# Tuning a minibinder against a YgiT-type zinc finger

The target is a YgiT-type zinc finger from Gammaproteobacteria, possibly one domain of a larger protein. The site combines a loop near its N-terminus, several strand residues and one face of a helix.

Target sequence: MDKVCNFCGNKNFRMKKVQYIYKHNGKYLIVDNVPCEECEYCGEQYFEAQSLKKIEADFNKIYFSGKEPKKKIQIPVEEFMDIESV

Starting binder, 91 residues: GSIKEKIEKFVEKAFKKYRKGFEKRIGKKFDAEEVLEKMKKKAVEKLLEDPDFFDENFPPGAFADDDDPNVVFSREAIDFLFDVLEEVINS

The predicted pose of the binder on its target:
């Protein structure tokens, strides 16, 4: 099957490993070094179904089956109405 | 029921994201509302007839009902949608 970018129609891709932030039902999982194919022309990134399935399974193990993640980080949260005007 | 509704939501969300790229690949514009409805029917038919393909290539997040605008579709699911579009356009 010829690879064609579904966003712009170009055929040239580069392989990359990127950080992917999975969000589901208000919960987050950051996954580093996720393989994707990136269109060399427009930059649209494509992920294989197996990669996404691994991430979703890992998410479920961490949040519902007691798996300890590699590390945890804290992310600040703001309420827009409380942000000072510039 | 529920599976049909999930597939239809997938088609709607992915079509909205990729429609302009699909038009570019096909080389013509199409009536988005008419084509979308035909694509929903065709996608439901194909995925219900091929449950192994469905299970392998459509991770649960592709059908989530949450309001997350960042739902990511697998390459395989997007390619499937384009194949459905081609069938609808060329029929």
């Amino acid at each position: 099957m010829d690879k064609v970018c579904n966003f712009c129609g170009n055929k040239n891709f580069r392989m990359k490993k990127v950080q992917y932030i999975y969000k589901h039902n208000g919960k987050y999982l950051i996954v580093d070094n996720v393989p994707c194919e990136e269109c060399e022309y427009c930059g649209e990134q494509y992920f294989e179904a197996q990669s996404l399935k691994k991430i979703e399974a890992d998410f479920n193990k961490i949040y519902f089956s007691g798996k300890e993640p590699k590390k945890k980080i804290q992310i600040p949260v703001e309420e827009f109405m409380d942000i000072e005007s510039v | 029921g529920s599976i049909k509704e999930k597939i239809e939501k997938f088609v709607e969300k992915a079509f909205k994201k990729y429609r302009k790229g699909f038009e570019k690949r096909i080389g013509k514009k199409f009536d988005a509302e008419e084509v979308l409805e035909k694509m929903k029917k065709k996608a439901v038919e194909k995925l219900l007839e091929d449950p192994d393909f469905f299970d392998e290539n459509f991770p649960p997040g592709a059908f989530a009902d949450d309001d997350d605008p960042n739902v990511v579709f697998s390459r395989e699911a997007i390619d499937f949608l384009f194949d459905v579009l081609e069938e609808v356009i060329n029929s």

At the start, the binder's first helix lies by target N6 and F7, its fourth helix meets target Y46 through A49, and its third helix and the long loop after it reach target L52, K53 and E56. All structures and outcomes here come from a structural model, so they are plausible predictions that no experiment has checked. Each round mutates the parent sequence, the best design so far, and is compared with it.

1. What happens with P60->Y in the binder's long loop and R75->H in its fourth helix? The design ranks about the same, and the parent stays. Y60 gains a backbone hydrogen bond with target E56, which proline only grazes. H75 loses arginine's hydrogen bond to the target V4 backbone but rests against target K3. It keeps the packing on target Y46 and the backbone-to-backbone bond with target F47, which may be why the swap is tolerated.

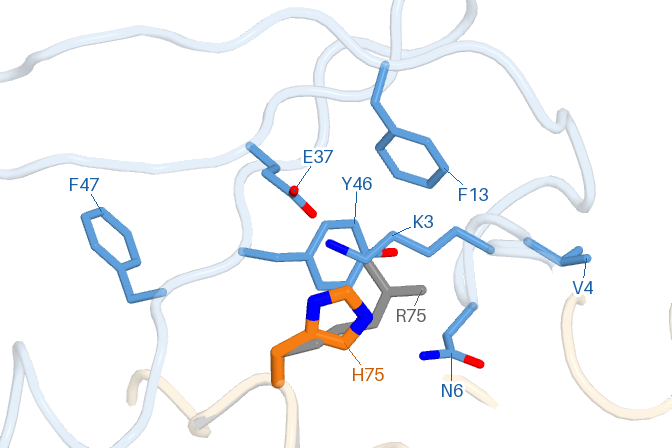
Binder R75->H, with the old side chain gray, the new one orange, and target residues including K3, V4, Y46 and F47 blue. Here and below, any dashes link polar atoms that lie close in one sampled model; some don't hold up in repeat predictions, and the text doesn't count them.

2. How do R25->L in the first helix and D55->E in the third fare? Predicted affinity is essentially unchanged, so neither is kept. R25 only brushes target V4 and N6, and leucine finds no lasting contact. E55 preserves the backbone hydrogen bond with target K53, as well as aspartate's negative charge.

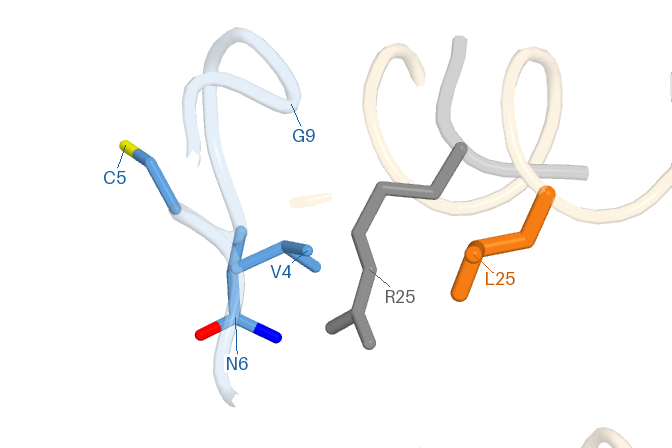
Binder R25->L beside target V4, C5, N6 and G9.

3. Does E56->Q, in the binder's third helix, make a difference? The ranking hardly moves, and the parent is retained. Both side chains sit at the fringe of target A49 and K53, so the charge here seems to matter little.

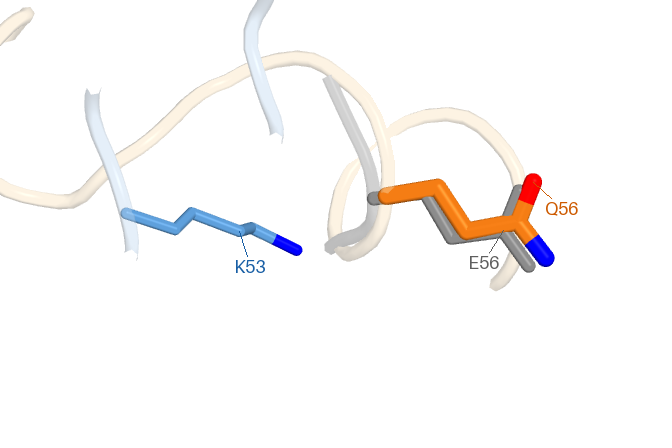
Binder E56->Q beside target K53.

4. What about E56->Y at the same position, with V72->T in the long loop? The pair is predicted to boost binding, and both enter the parent sequence. The tyrosine ring packs against target Q50, a contact glutamate lacks. Threonine, shaped like valine but bearing a hydroxyl, keeps the packing on target Y20 and L52, reaches target F47 and hydrogen-bonds to Y20. Elsewhere, binder R25 gains a bond to the target N6 backbone, while binder K17 and Y18 lose their polar links to target E44. Either mutation could account for the gain.

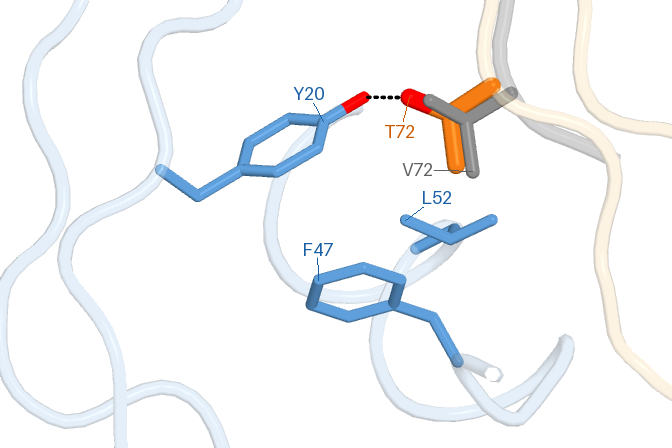
Binder V72->T among target Y20, F47 and L52.

5. What comes of shortening an acidic side chain in the fourth helix with E86->D? By the model, binding is about as likely as before, and the mutation is set aside. Neither residue holds a contact with the target.

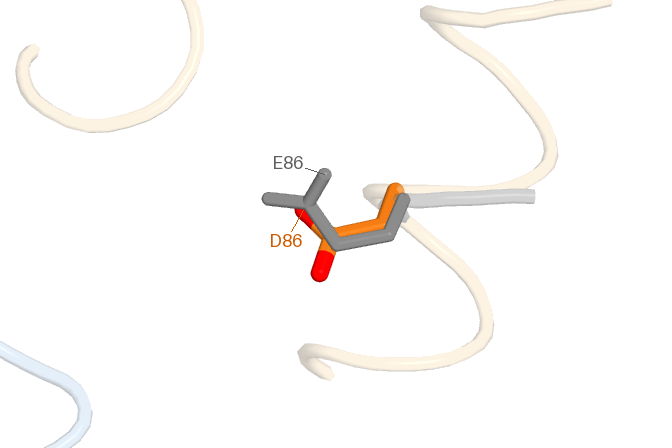
Binder E86->D, with no target residue near enough to draw.

6. And what of adding a hydroxyl in the long loop with F63->Y? This design ranks better and becomes the parent. Neither ring has a stable target contact, so the effect is probably indirect, perhaps through the shape of the loop. Nearby, binder Y56 gains backbone hydrogen bonds with target Q50 and K53, and binder G61 gains one with target E56.

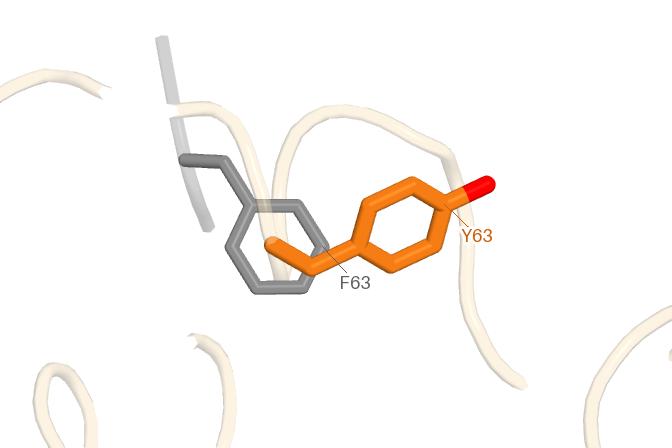
Binder F63->Y, with no target residue within drawing range.

7. How does the binder respond to Y18->F in the first helix together with R75->H? It is far less likely to bind, by the model, and both are dropped. In the parent, Y18 leans on target F7, while R75 engages target V4, Y46 and F47. The variant cannot be placed reliably, so its contacts are unknown. Histidine is tolerated in round 1, which casts suspicion on Y18->F, but that round has a different parent and partner mutation.

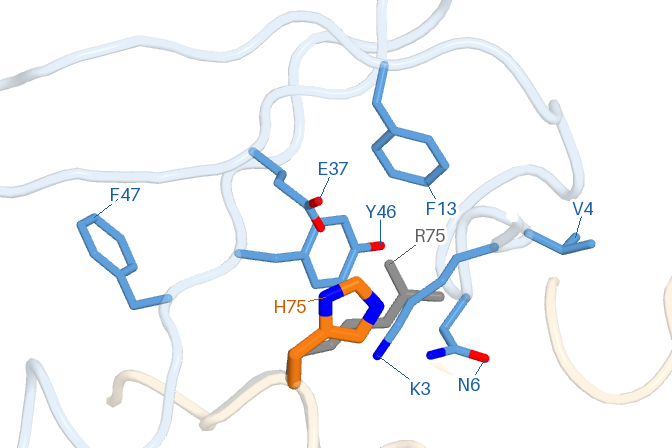
Binder R75->H with target residues including V4, E37, Y46 and F47.

8. What follows from Y18->V combined with F82->W in the fourth helix? Predicted affinity is much lower, and the parent stands. The short valine loses tyrosine's contact with target F7, whereas tryptophan still covers target N6 and F7 as phenylalanine does. Binder I78 also loses F7. Poorer burial of that hydrophobic ring is a plausible cause, though the extra bulk of tryptophan may contribute.

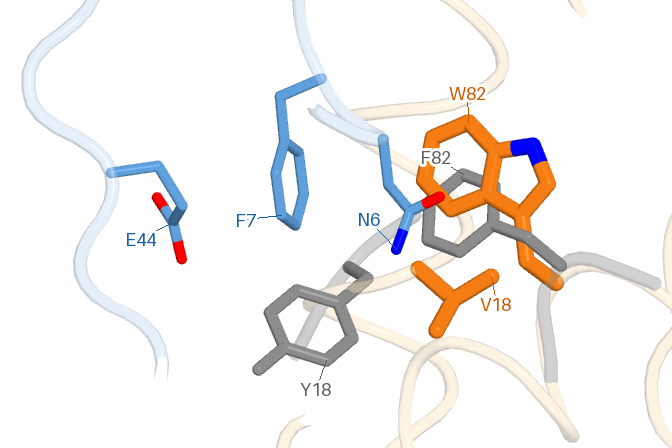
Binder F82->W and Y18->V around target N6, F7 and E44.

9. What does F73->K do in the long loop? It ranks far worse and is discarded. F73 only skims target F47 and L52. Lysine packs against F47 and bonds with it backbone to backbone, but the binder shifts, and its T72 loses hold of target Y20. The phenylalanine may support the loop from within, a job poorly suited to a flexible, charged side chain.

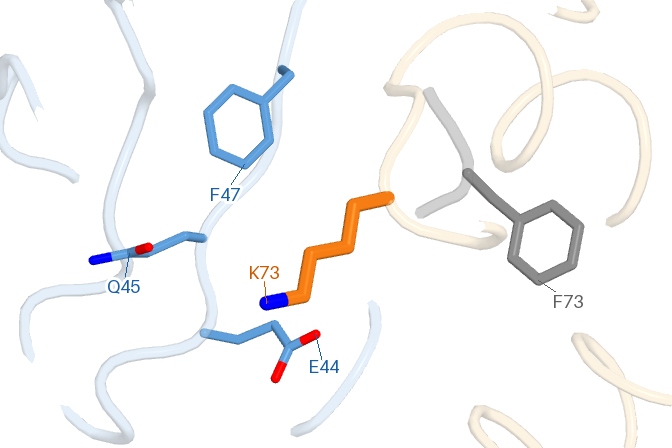
Binder F73->K near target E44, Q45 and F47.

10. Where the loop enters the fourth helix, what is the effect of S74->N and R75->P? They are predicted to diminish binding sharply, and neither is kept. In the parent, S74 sits against target A49 and R75 pairs with the target F47 backbone. The variant has no dependable placement to compare. Proline lacks a backbone NH and could disrupt that pairing, but the larger asparagine might also crowd the junction.

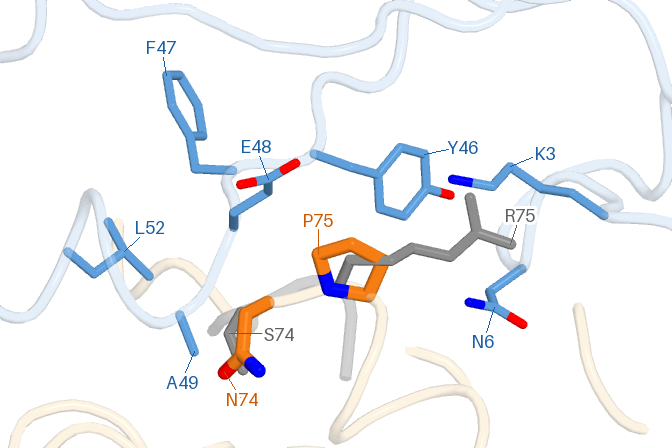
Binder R75->P and S74->N with target residues including Y46, F47, E48 and A49.

11. Does moving a side-chain branch matter, as in I78->L in the fourth helix? The design ranks worse, so isoleucine stays. I78 fits against target N6, F7 and Y46, while leucine keeps only Y46, and binder R25 loses its bond to the target N6 backbone. Since the two side chains match in size and are both hydrophobic, shape is the likely difference.

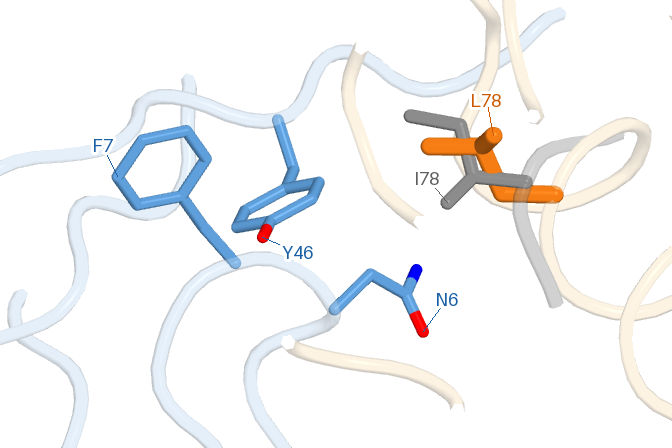
Binder I78->L beside target N6, F7 and Y46.

12. How do F73->I in the loop and D79->H in the fourth helix turn out? Predicted affinity is far lower, and the parent is unchanged. Isoleucine, like phenylalanine, has little contact with the target. D79 hydrogen-bonds to target N6, whose amide suits a carboxylate partner, and histidine gives up that bond. Binder E76 also ends up near the like charge of target E48. The lost bond, the repulsion or weaker loop support could each play a part.

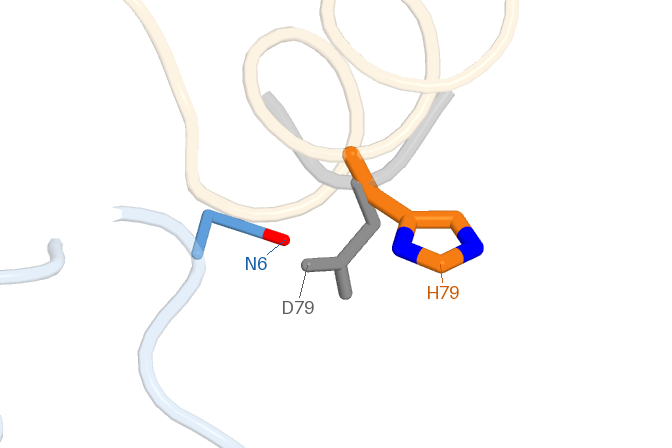
Binder D79->H next to target N6.

13. What if the fourth helix trades a ring for a small polar group, with F82->T? The model makes this variant less likely to bind, and it is not carried forward. Threonine hydrogen-bonds to target N6 but forfeits phenylalanine's packing on target N6 and F7. The new polar link apparently does not repay the loss of a broad nonpolar surface.

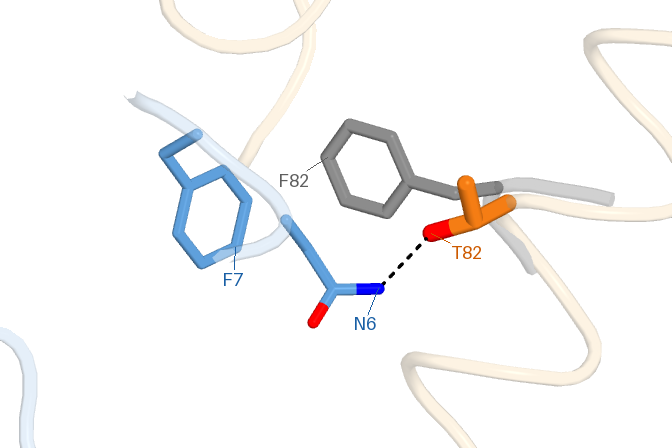
Binder F82->T beside target N6 and F7.

14. What does an added methyl group, G21->A, do in the first helix? Predicted affinity is higher, and alanine joins the parent sequence. Glycine scarcely reaches target F7, whereas alanine packs against it, probably filling a small gap. Alanine also favors helices more than glycine does. Farther off, binder R75 gains a salt bridge with target E37.

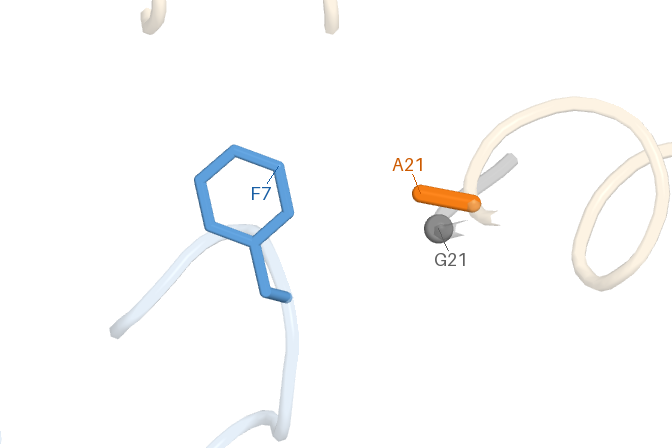
Binder G21->A next to target F7.

15. How does F30->G, in the loop after the first helix, fare alongside E86->D? The pair ranks better, and both are carried forward. Neither position engages the target before or after, so the contacts offer no explanation. E86->D alone is neutral in round 5, which hints at F30->G, although that comparison uses an earlier parent.

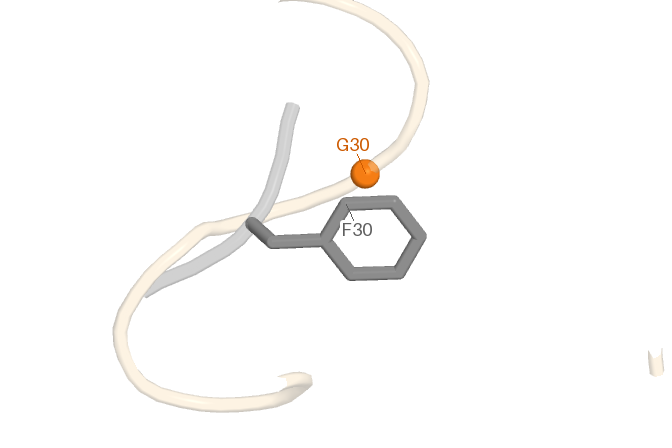
Binder F30->G, with the old binder overlaid on the new pose and no target residue near enough to draw.

16. What is the result of A64->S in the long loop? It is predicted to diminish binding, so alanine remains. Both residues lie at the edge of target H24, and the contacts leave the decline unexplained.

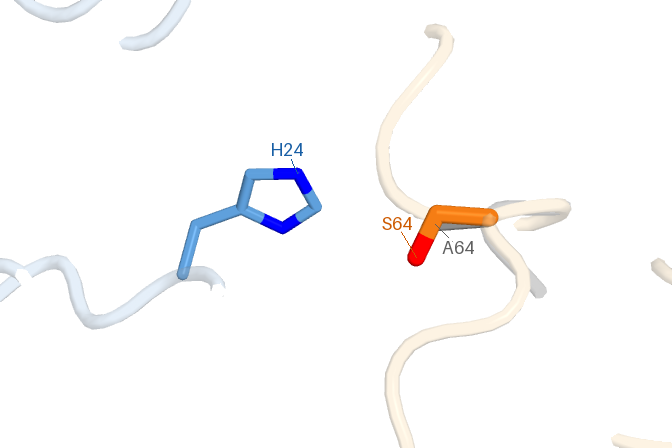
Binder A64->S near target H24.

17. What happens when R25->I in the first helix accompanies P60->D in the long loop? The design ranks far worse, and both are left behind. Isoleucine's side chain cannot reproduce arginine's hydrogen bond to the target N6 backbone. That bond is absent from the parent in round 2, which may explain why leucine is tolerated there. Aspartate only grazes target H24 and E56, but it removes proline's rigidity and puts a negative charge near that glutamate, so either mutation may be responsible.

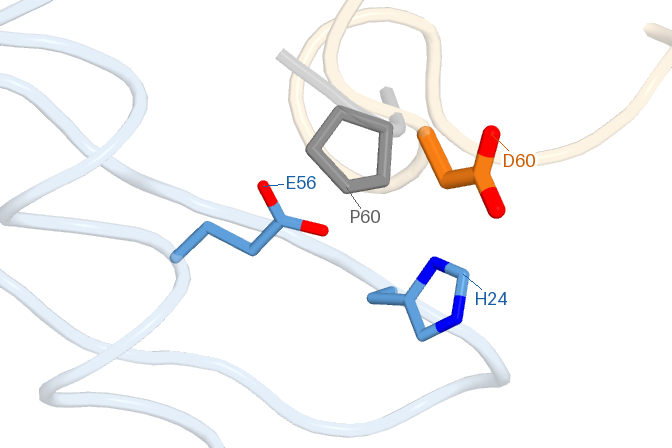
Binder P60->D near target H24 and E56.

18. How do P59->W in the long loop and E76->D in the fourth helix compare with the parent? By the model, the variant is less likely to bind, and the parent is kept. The compact P59 nestles against target A49, L52 and K53, while tryptophan merely brushes target K53 and E56. Binder E76 packs against target A49 and bonds to its backbone, and aspartate loses both contacts, probably for lack of reach. The two effects cannot be separated.

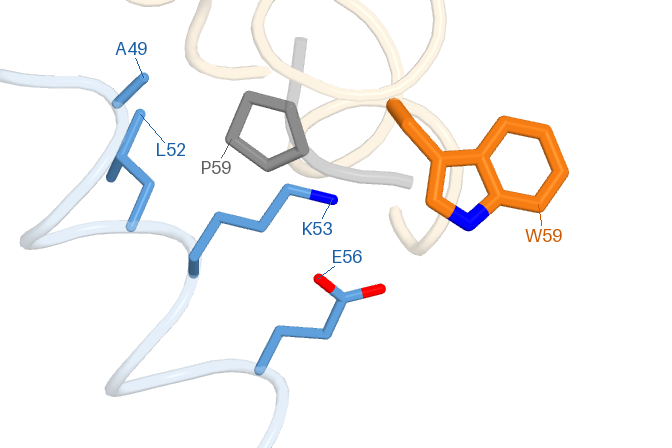
Binder P59->W beside target A49, L52, K53 and E56.

The best design overall comes from round 15 and carries G21->A, F30->G, E56->Y, F63->Y, V72->T and E86->D. It ranks far better than the start, and its interface is predicted with confidence.

Final sequence: GSIKEKIEKFVEKAFKKYRKAFEKRIGKKGDAEEVLEKMKKKAVEKLLEDPDFFDYNFPPGAYADDDDPNVTFSREAIDFLFDVLDEVINS

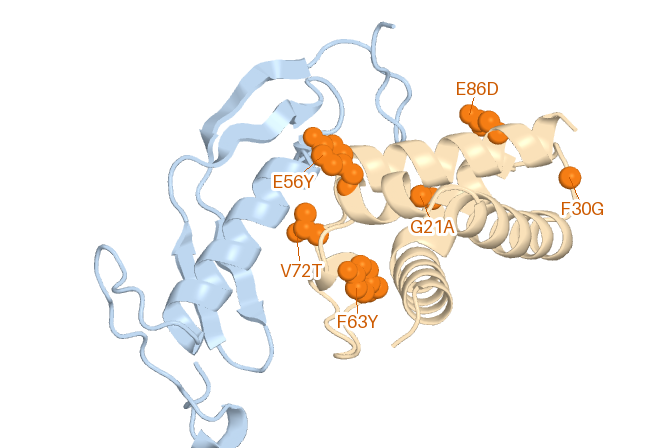
The final complex, with the target pale blue, the binder pale orange and side chains that differ from the start as orange spheres.

The predictions favor a binder that encloses target N6 and F7 with well-fitted packing and polar partners. On the binder, that means tyrosine at 18, a small alanine at 21, isoleucine at 78 and phenylalanine at 82, with R25 and D79 hydrogen-bonding to target N6. In the middle of the site, they favor a small side chain with a hydroxyl at binder 72 facing target Y20, a residue at binder 75 that packs on target Y46 and pairs with the F47 backbone, and binder S74 and the long acidic E76 against target A49. Along the target helix, they favor an aromatic ring at binder 56, a compact proline at 59 and backbone hydrogen bonds involving binder D55, Y56 and G61, with binder Y63 apparently helping indirectly.

On the binder, the predictions argue against leucine at 78, threonine at 82, lysine at 73 and serine at 64. With less certainty, because the mutations come in pairs, they also discourage proline at 75, aspartate at 60 and replacing Y18, R25, P59, E76 or D79 once these contacts are in place. A new hydrogen bond appears most useful when the packing around it survives.